A helical minibinder against the PH domain of FGD5

The starting design was a 67-residue minibinder that laid two helices across the strands and adjoining loops of the PH domain of human FYVE, RhoGEF and PH domain-containing protein 5 (FGD5). All structures and binding outcomes here were predicted by computer, and none was measured.

Target sequence: GSAISGYLSRCKRGKRHWKKLWFVIKGKVLYTYMASEDKVALESMPLLGFTIAPEKEEGSSEVGPIFHLYHKKTLFYSFKAEDTNSAQRWIEAMEDASV

Starting binder sequence: NKAIERFIRIMIKDKVEDGGDEREVVEDEEEYLRLLGLSEKEFPEVYEEARRRIRELMREKRARAAQ

Backbone model:
């Protein structure tokens, strides 16, 4: 399934500030919380129709821990995981929820 | 569904700020509502609200640019 939870840093489109937030994917919806113990989500967004694109490291064909969430040409969010393996797990989960 | 409506408002804001023109954003949002299974025949008020919000944000964007 596509169920996953954990901390990611998120940057809103057009901003430079990264904020550490708790994310949960459940039922093709991405829920955003201030922290893991919070019971009320700050945001919920359907992932259906979104595209998830990893950011490649400069000068390398390898991907890093950063990935981006688009709908068509519009960037909505960038995410930074703890490491590349974690980013890949999140990307796969979000891709599963996007179809 | 209040969560979907809230997200649609966020989506509209980001697309308007990304520089899409009014027609392009309307088409994108109507297509997305259809993708979510919300037909205009059954949910006309959702479509009308999306179009209204898009027009509102376009007017605000134009007003800021004129200052």
């Amino acid at each position: 399934g596509s169920a996953i939870s954990g901390y990611l840093s998120r940057c809103k489109r057009g901003k430079r500030h990264w904020k550490k937030l708790w994310f949960v994917i459940k039922g093709k919806v991405l829920y955003t919380y201030m922290a893991s113990e919070d019971k009320v989500a700050l945001e919920s967004m359907p992932l259906l129709g979104f595209t998830i694109a990893p950011e490649k490291e400069e000068g390398s064909s390898e991907v890093g821990p950063i990935f981006h969430l688009y709908h068509k040409k519009t960037l909505f969010y960038s995410f930074k995981a703890e490491d590349t393996n974690s980013a890949q797990r999140w990307i796969e989960a979000m891709e599963d929820a996007s179809v | 569904n209040k969560a979907i409506e809230r997200f649609i408002r966020i989506m509209i804001k980001d697309k308007v700020e990304d520089g899409g023109d009014e027609r392009e954003v309307v088409e994108d949002e109507e297509e997305y509502l259809r993708l979510l299974g919300l037909s205009e025949k059954e949910f006309p008020e959702v479509y009308e609200e999306a179009r209204r919000r898009i027009r509102e944000l376009m007017r605000e964007k134009r007003a800021r640019a004129a200052q």

On the binder's first helix, F7 and M11 covered a largely hydrophobic patch formed by target M45, P46, F50, H71 and F76. Farther along, K15 hydrogen-bonded to target H71, while D14 and D18 lay against target R13. On the second helix, Y32 hydrogen-bonded to the backbone of target L48, L35 and L36 rested on target L48 and P46 respectively, and D28 and E31 met target K72. This design was the first template, the running best on which replacements were made.

In round 1, I4Q and D28N brought a large predicted loss. I4, on the first helix, had made no steady target contact, whereas D28 had offered a negative charge beside target K72. The variant could not be placed reliably, so the cost of removing that charge could only be guessed.

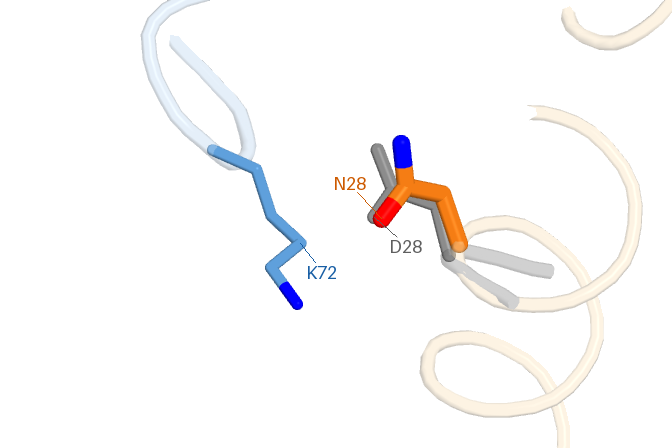
D28N beside target K72, with the old side chain in gray, the new in orange and the target's residues in blue. In every panel, a dashed line is a polar contact in that particular model; a bond that most other predictions lack is treated as absent in the text.

Round 2 combined E17P, E24M and L35F, and predicted affinity fell sharply. E17 had grazed target R13, E24 had no lasting partner, and L35 had rested on target L48. No dependable complex emerged. Proline may have disrupted the first helix, although the bulkier ring at position 35 could also have contributed.

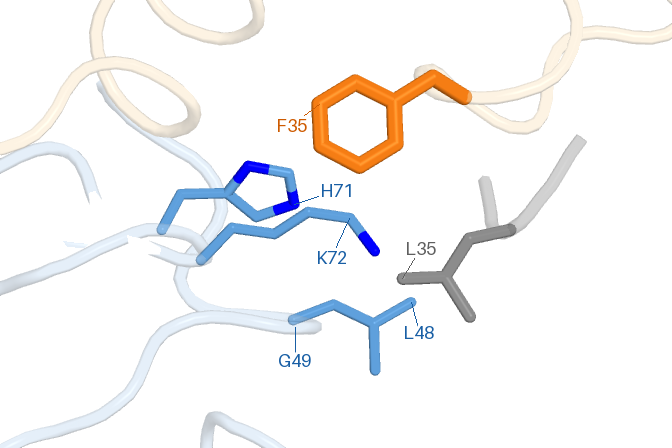
L35F, overlaid on the template's pose, near target L48, G49, H71 and K72.

With Y32H and L35I, round 3 was expected to give a much weaker binder. Its binding geometry was uncertain. Y32 had touched target L48, F50 and H71 while bonding to the backbone, and the shorter histidine probably could not do both. The branched isoleucine may also have suited the second helix less well than leucine.

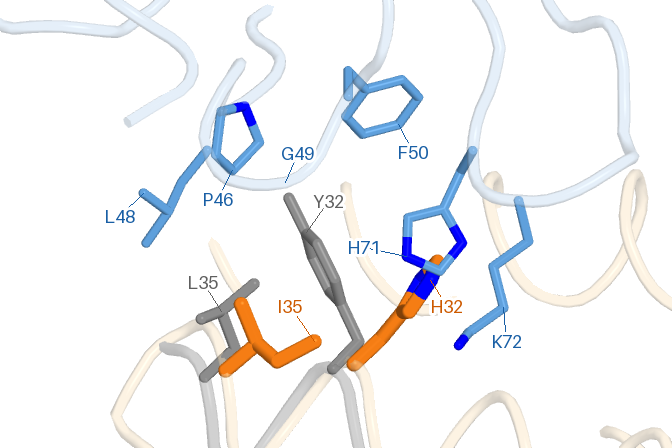
Y32H and L35I, overlaid on the template's pose, with target P46, L48, F50 and H71.

Round 4 introduced I10T and D14T on the first helix and came out ahead in the prediction. I10 had lacked a steady partner, while T10 brushed target E43 and Y77. T14 gave up the aspartate's contact with target R13 but stayed against target F76. A neutral, methyl-bearing side chain plausibly suited that aromatic ring better, though neither replacement was tested alone. Both entered the template.

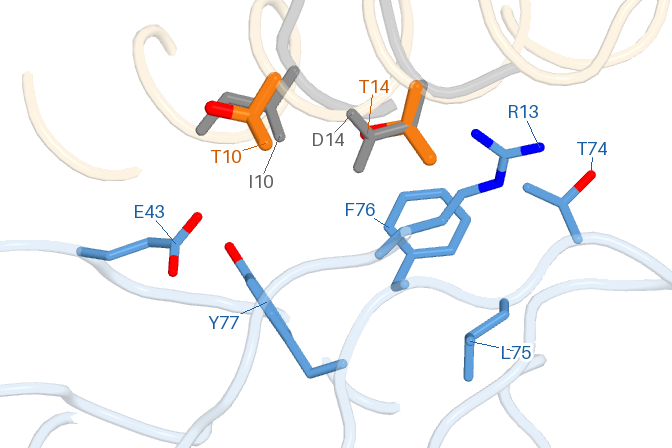
I10T and D14T among target R13, E43, F76 and Y77.

The round 5 pair, F7Y and E17D, was expected to reduce affinity greatly. F7 had nestled against target M45, P46 and F50, where an added hydroxyl might be costly to bury. E17 had only skimmed target R13, but aspartate favors a helix less than glutamate does. Without a trustworthy structure, both explanations remained conjecture.

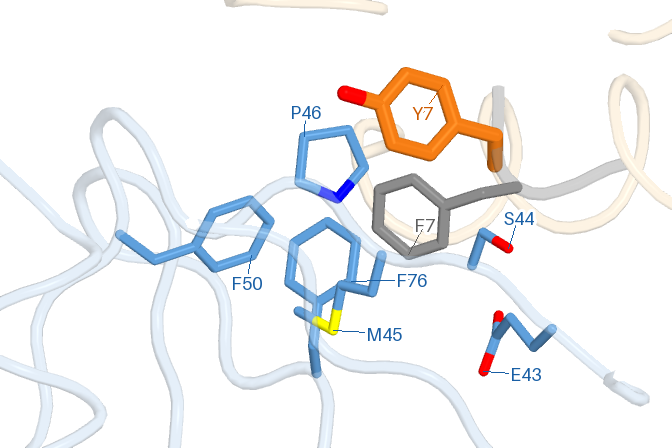
F7Y, superimposed on the template's pose, with target M45, P46, F50 and F76.

In round 6, I4V and D18M came out far behind in the prediction. Methionine still lay against target R13 and T74 but lost the aspartate's salt bridge and hydrogen bond to them, while binder K15 gained a bond to T74. Valine lost the light touch of I4 on target S44 and P46. Either site could have been responsible.

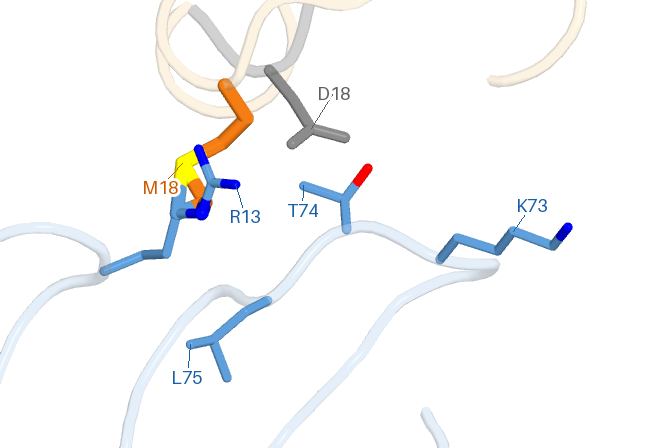
D18M beside target R13, K73, T74 and L75.

R6Y, K15N and Y32N gave a large predicted loss in round 7. R6 had merely grazed target L42, but K15 had hydrogen-bonded to target H71, and Y32 to the backbone of target P46 and L48. The variant found no convincing placement, perhaps because asparagine was too short to reach either set of partners.

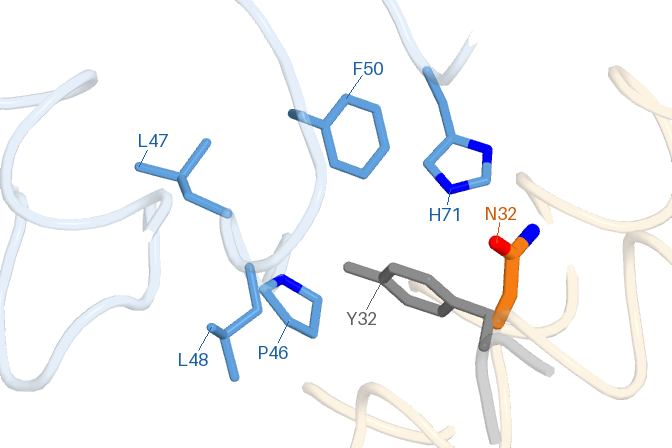
Y32N, superimposed on the template's pose, with target P46, L48, F50 and H71.

Round 8 tried M11L, T14L and D28Q, and predicted affinity dropped steeply. L11 kept contact with target H71 and F76, L14 reached target R13 as well as F76, and position 28 still skimmed target K72. Nearby, binder T10 gained contact with target F76, but K15 lost that ring and its bond to the target H71 backbone, and D18 packed less against target R13. The leucines may have disturbed their neighbors' fit.

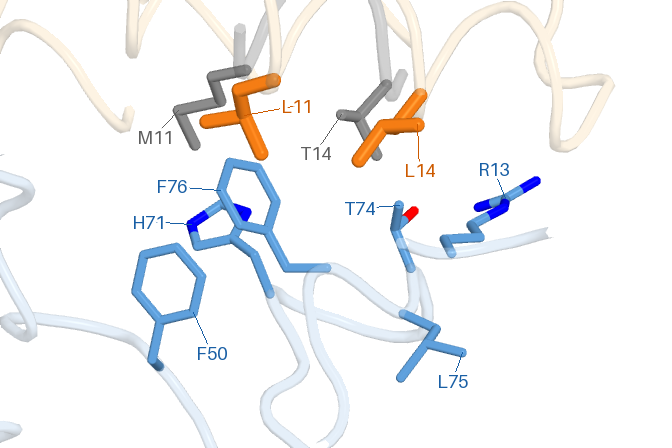
M11L and T14L with target R13, F50, H71 and F76.

In round 9, M11F and E31Q were expected to enhance affinity. Methionine had touched target H71 and F76, and phenylalanine reached target F50 too, suggesting that a ring filled this aromatic cluster better. Q31 exchanged a salt bridge with target K72 for a hydrogen bond, and binder K15 gained a bond to target T74. Both replacements were carried forward, their separate effects unknown.

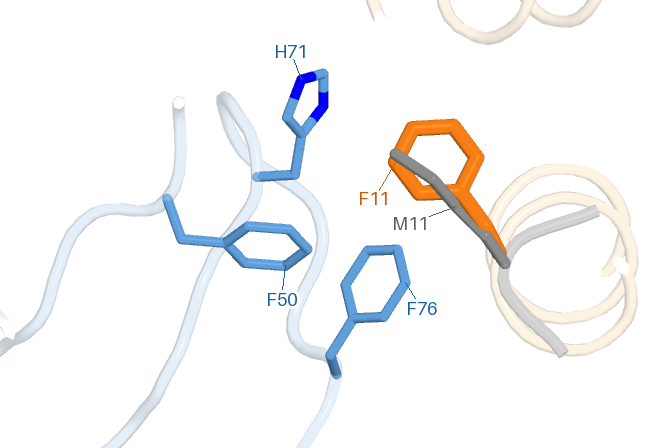
M11F among target F50, H71 and F76.

Round 10 made D18A, G19L and the reversion Q31E, and predicted affinity rose. Alanine kept contact with target T74 but surrendered the hydrogen bond to it and the salt bridge to target R13, so those bonds appeared dispensable here. L19, in the loop after the first helix, brushed target T74, where glycine had made no steady contact. E31 restored the salt bridge to target K72. Better charge pairing and nonpolar cover may both have helped, and all three replacements joined the template.

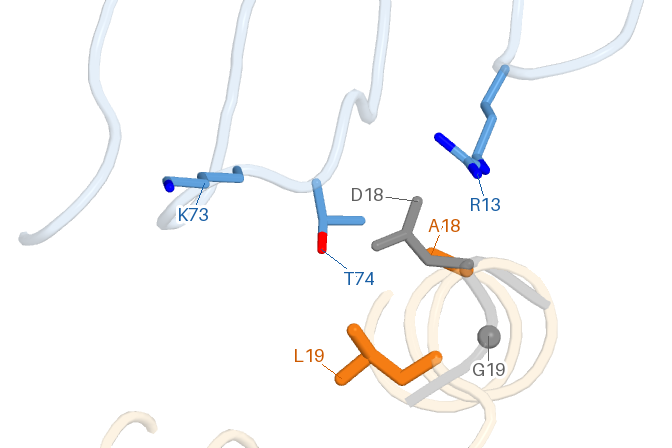
D18A and G19L near target R13, K73 and T74.

The variant of round 11, with D28N, L35N and E40K, was expected to be a far weaker binder. It had no reliable docking arrangement. D28 had by now formed its own salt bridge to target K72, which asparagine could not reproduce. L35 had covered target L48, while E40 lay in a loop without a steady partner. The lost charge pair was one plausible cause.

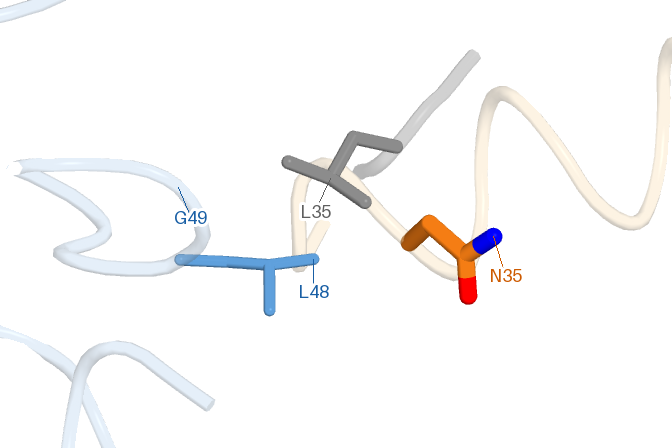
L35N beside target L48 and G49.

Round 12 placed E31D and Y32R on the second helix, for a large predicted loss. The shorter acid may have fallen short of target K72. Arginine put a flexible, charged chain where tyrosine had leaned on target F50 and bonded to the backbone of target P46. The modelled complex was too uncertain to confirm either idea.

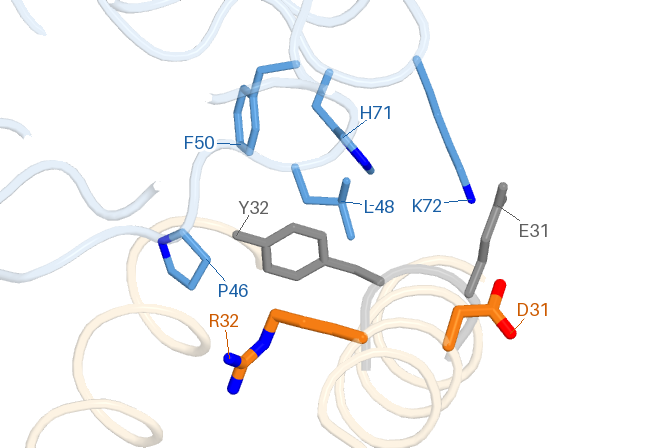
E31D and Y32R with target P46, F50, H71 and K72.

K15H, E17D and A18V left round 13 far behind in the prediction. No credible binding mode was found. Histidine probably could not match the lysine, which had bonded to target H71 and T74 while lying along target F76. Aspartate near target R13 and valine near target T74 were also poorer helix formers than the residues they replaced.

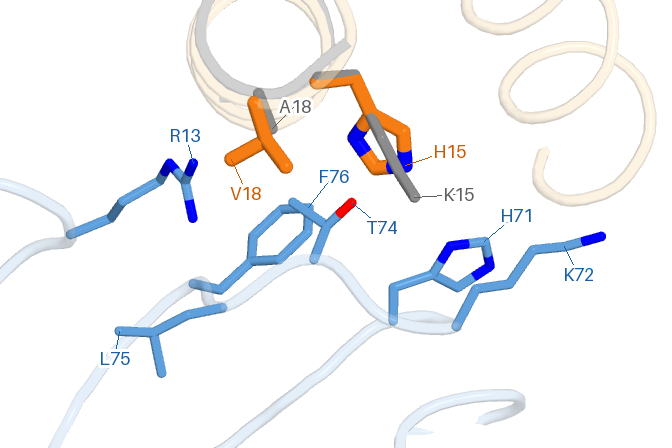
K15H and A18V, overlaid on the template's pose, with target R13, H71, T74 and F76.

In round 14, I4Q and L35N made predicted affinity fall greatly. Q4 grazed target S44 just as isoleucine had, while N35 kept only a faint contact with target L48. Binder D28 lost its packing against target K72, and Y32 its bond to the target P46 backbone, suggesting a looser seat for the second helix.

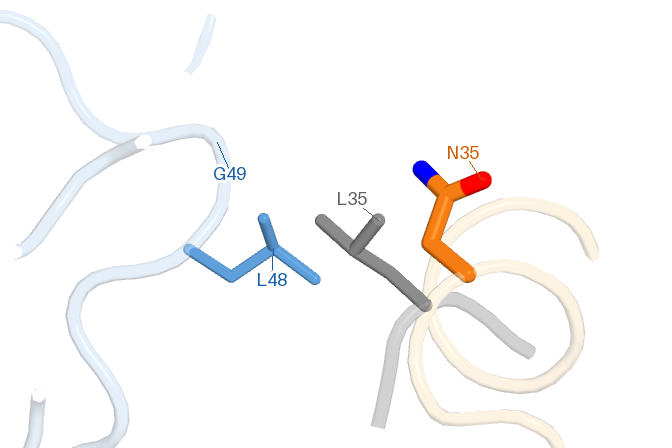
L35N next to target L48 and G49.

Round 15 paired Y32F with L35N and was expected to reduce affinity severely. Phenylalanine retained a ring that might cover target F50 but lacked the hydroxyl that had bonded to target P46. Asparagine offered target L48 less nonpolar surface. The variant's position on the target was unresolved, possibly because two neighboring holds had been weakened together.

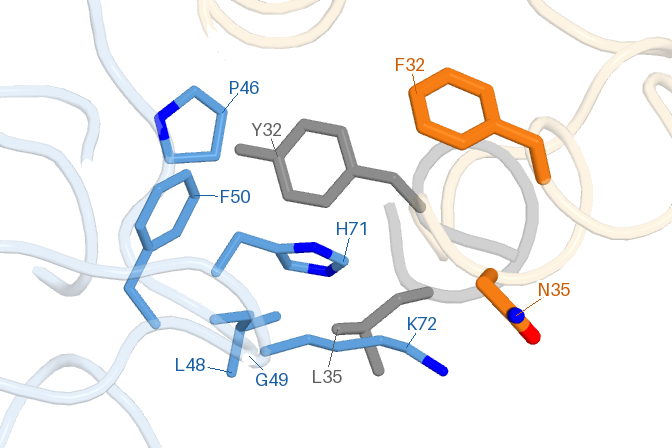
Y32F and L35N, superimposed on the template's pose, with target P46, L48 and F50.

With T14I and L35D in round 16, predicted affinity was essentially unchanged, and the template was kept. Isoleucine stayed against target F76, as threonine had, while D35 only brushed target L48 and G49. Binder I4 took over from F7 against target P46, and D28 lost its salt bridge to target K72. Either leucine at position 35 mattered little, or the more hydrophobic I14 offset its removal.

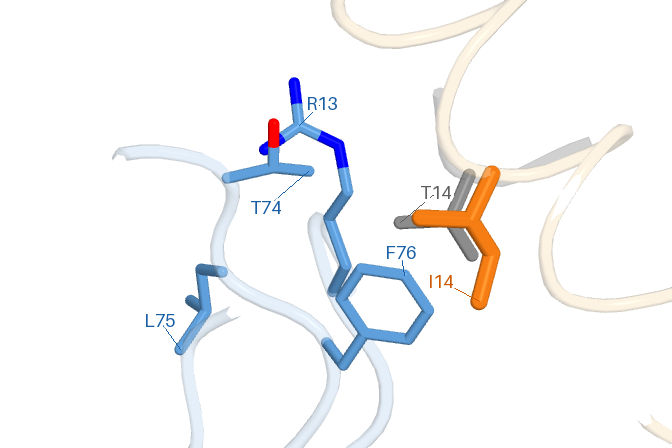
T14I near target R13, T74, L75 and F76.

Round 17 combined I4Q, Y32F and L35N, again with a large predicted loss. The variant could not be docked with confidence, whereas that of round 14, differing only in retaining Y32, could. This suggested that the tyrosine hydroxyl helped to position the binder, although its bond to target P46 had already been absent in round 14.

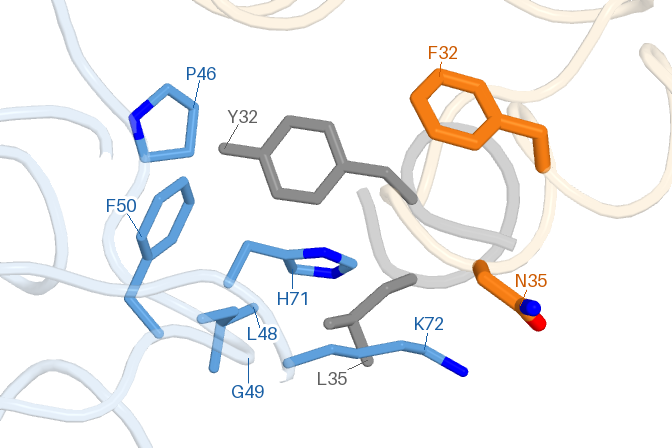
Y32F and L35N, overlaid on the template's pose, near target P46, L48, F50 and H71.

In round 18, L35N, L36A and F43H came out about level in the prediction and were not adopted. N35 and A36 still met target L48 and P46, and loop position 43 still had no steady partner. Binder I4 gained a backbone hydrogen bond to target S44 and contact with target P46, while F7 lost its packing on that proline and Y32 its bond to it. Binder R6 also approached the like-charged target K12. Gains and losses may have balanced, and L35N evidently did not always bring a predicted loss.

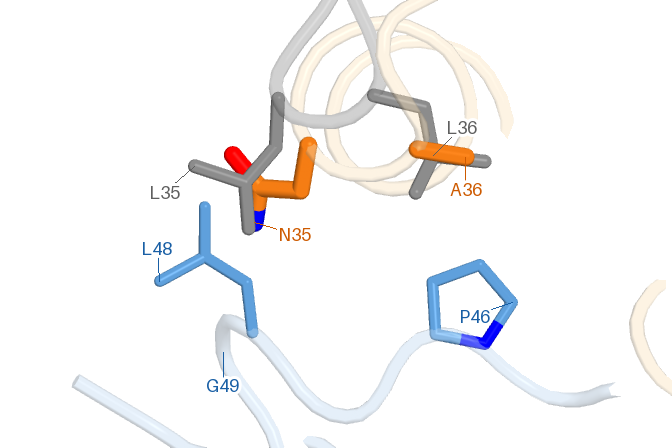
L35N and L36A beside target P46, L48 and G49.

The best design was therefore the template from round 10, carrying I10T, M11F, D14T, D18A and G19L. It was expected to be a much stronger binder than the starting design, and its interface was modelled with confidence.

Final binder sequence: NKAIERFIRTFIKTKVEALGDEREVVEDEEEYLRLLGLSEKEFPEVYEEARRRIRELMREKRARAAQ

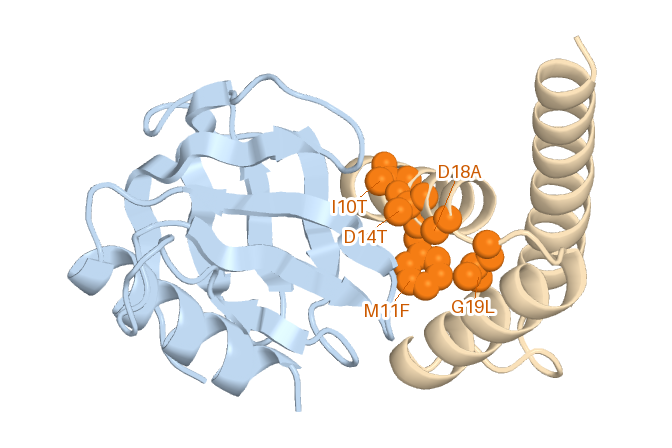
The final complex, with the target in pale blue, the binder in pale orange and the side chains changed by I10T, M11F, D14T, D18A and G19L as orange spheres.

Because replacements always came in groups, preferences at single positions remained inferences. The predictions favored an aromatic center, with binder F7 over target M45 and P46, and both F7 and F11 against target F50 and F76. Beside it they favored long hydrogen-bond donors: K15 for target H71 and T74, and Y32 for the target P46 backbone. Small neutral residues suited the rest of the first helix's contact face, with T10 bonding to target E43, T14 on target F76 and A18 on target T74. The acids D28 and E31 complemented target K72.

Binder positions 35 and 36 accepted other side chains in some combinations, and a salt bridge to target R13 was not required. The predictions disfavored combinations that replaced F7, K15 or Y32, neutralized D28, or put proline or aspartate at position 17 in the first helix. Every variant that replaced I4 also fell far behind in the prediction, a pattern that its sparse target contacts did not explain.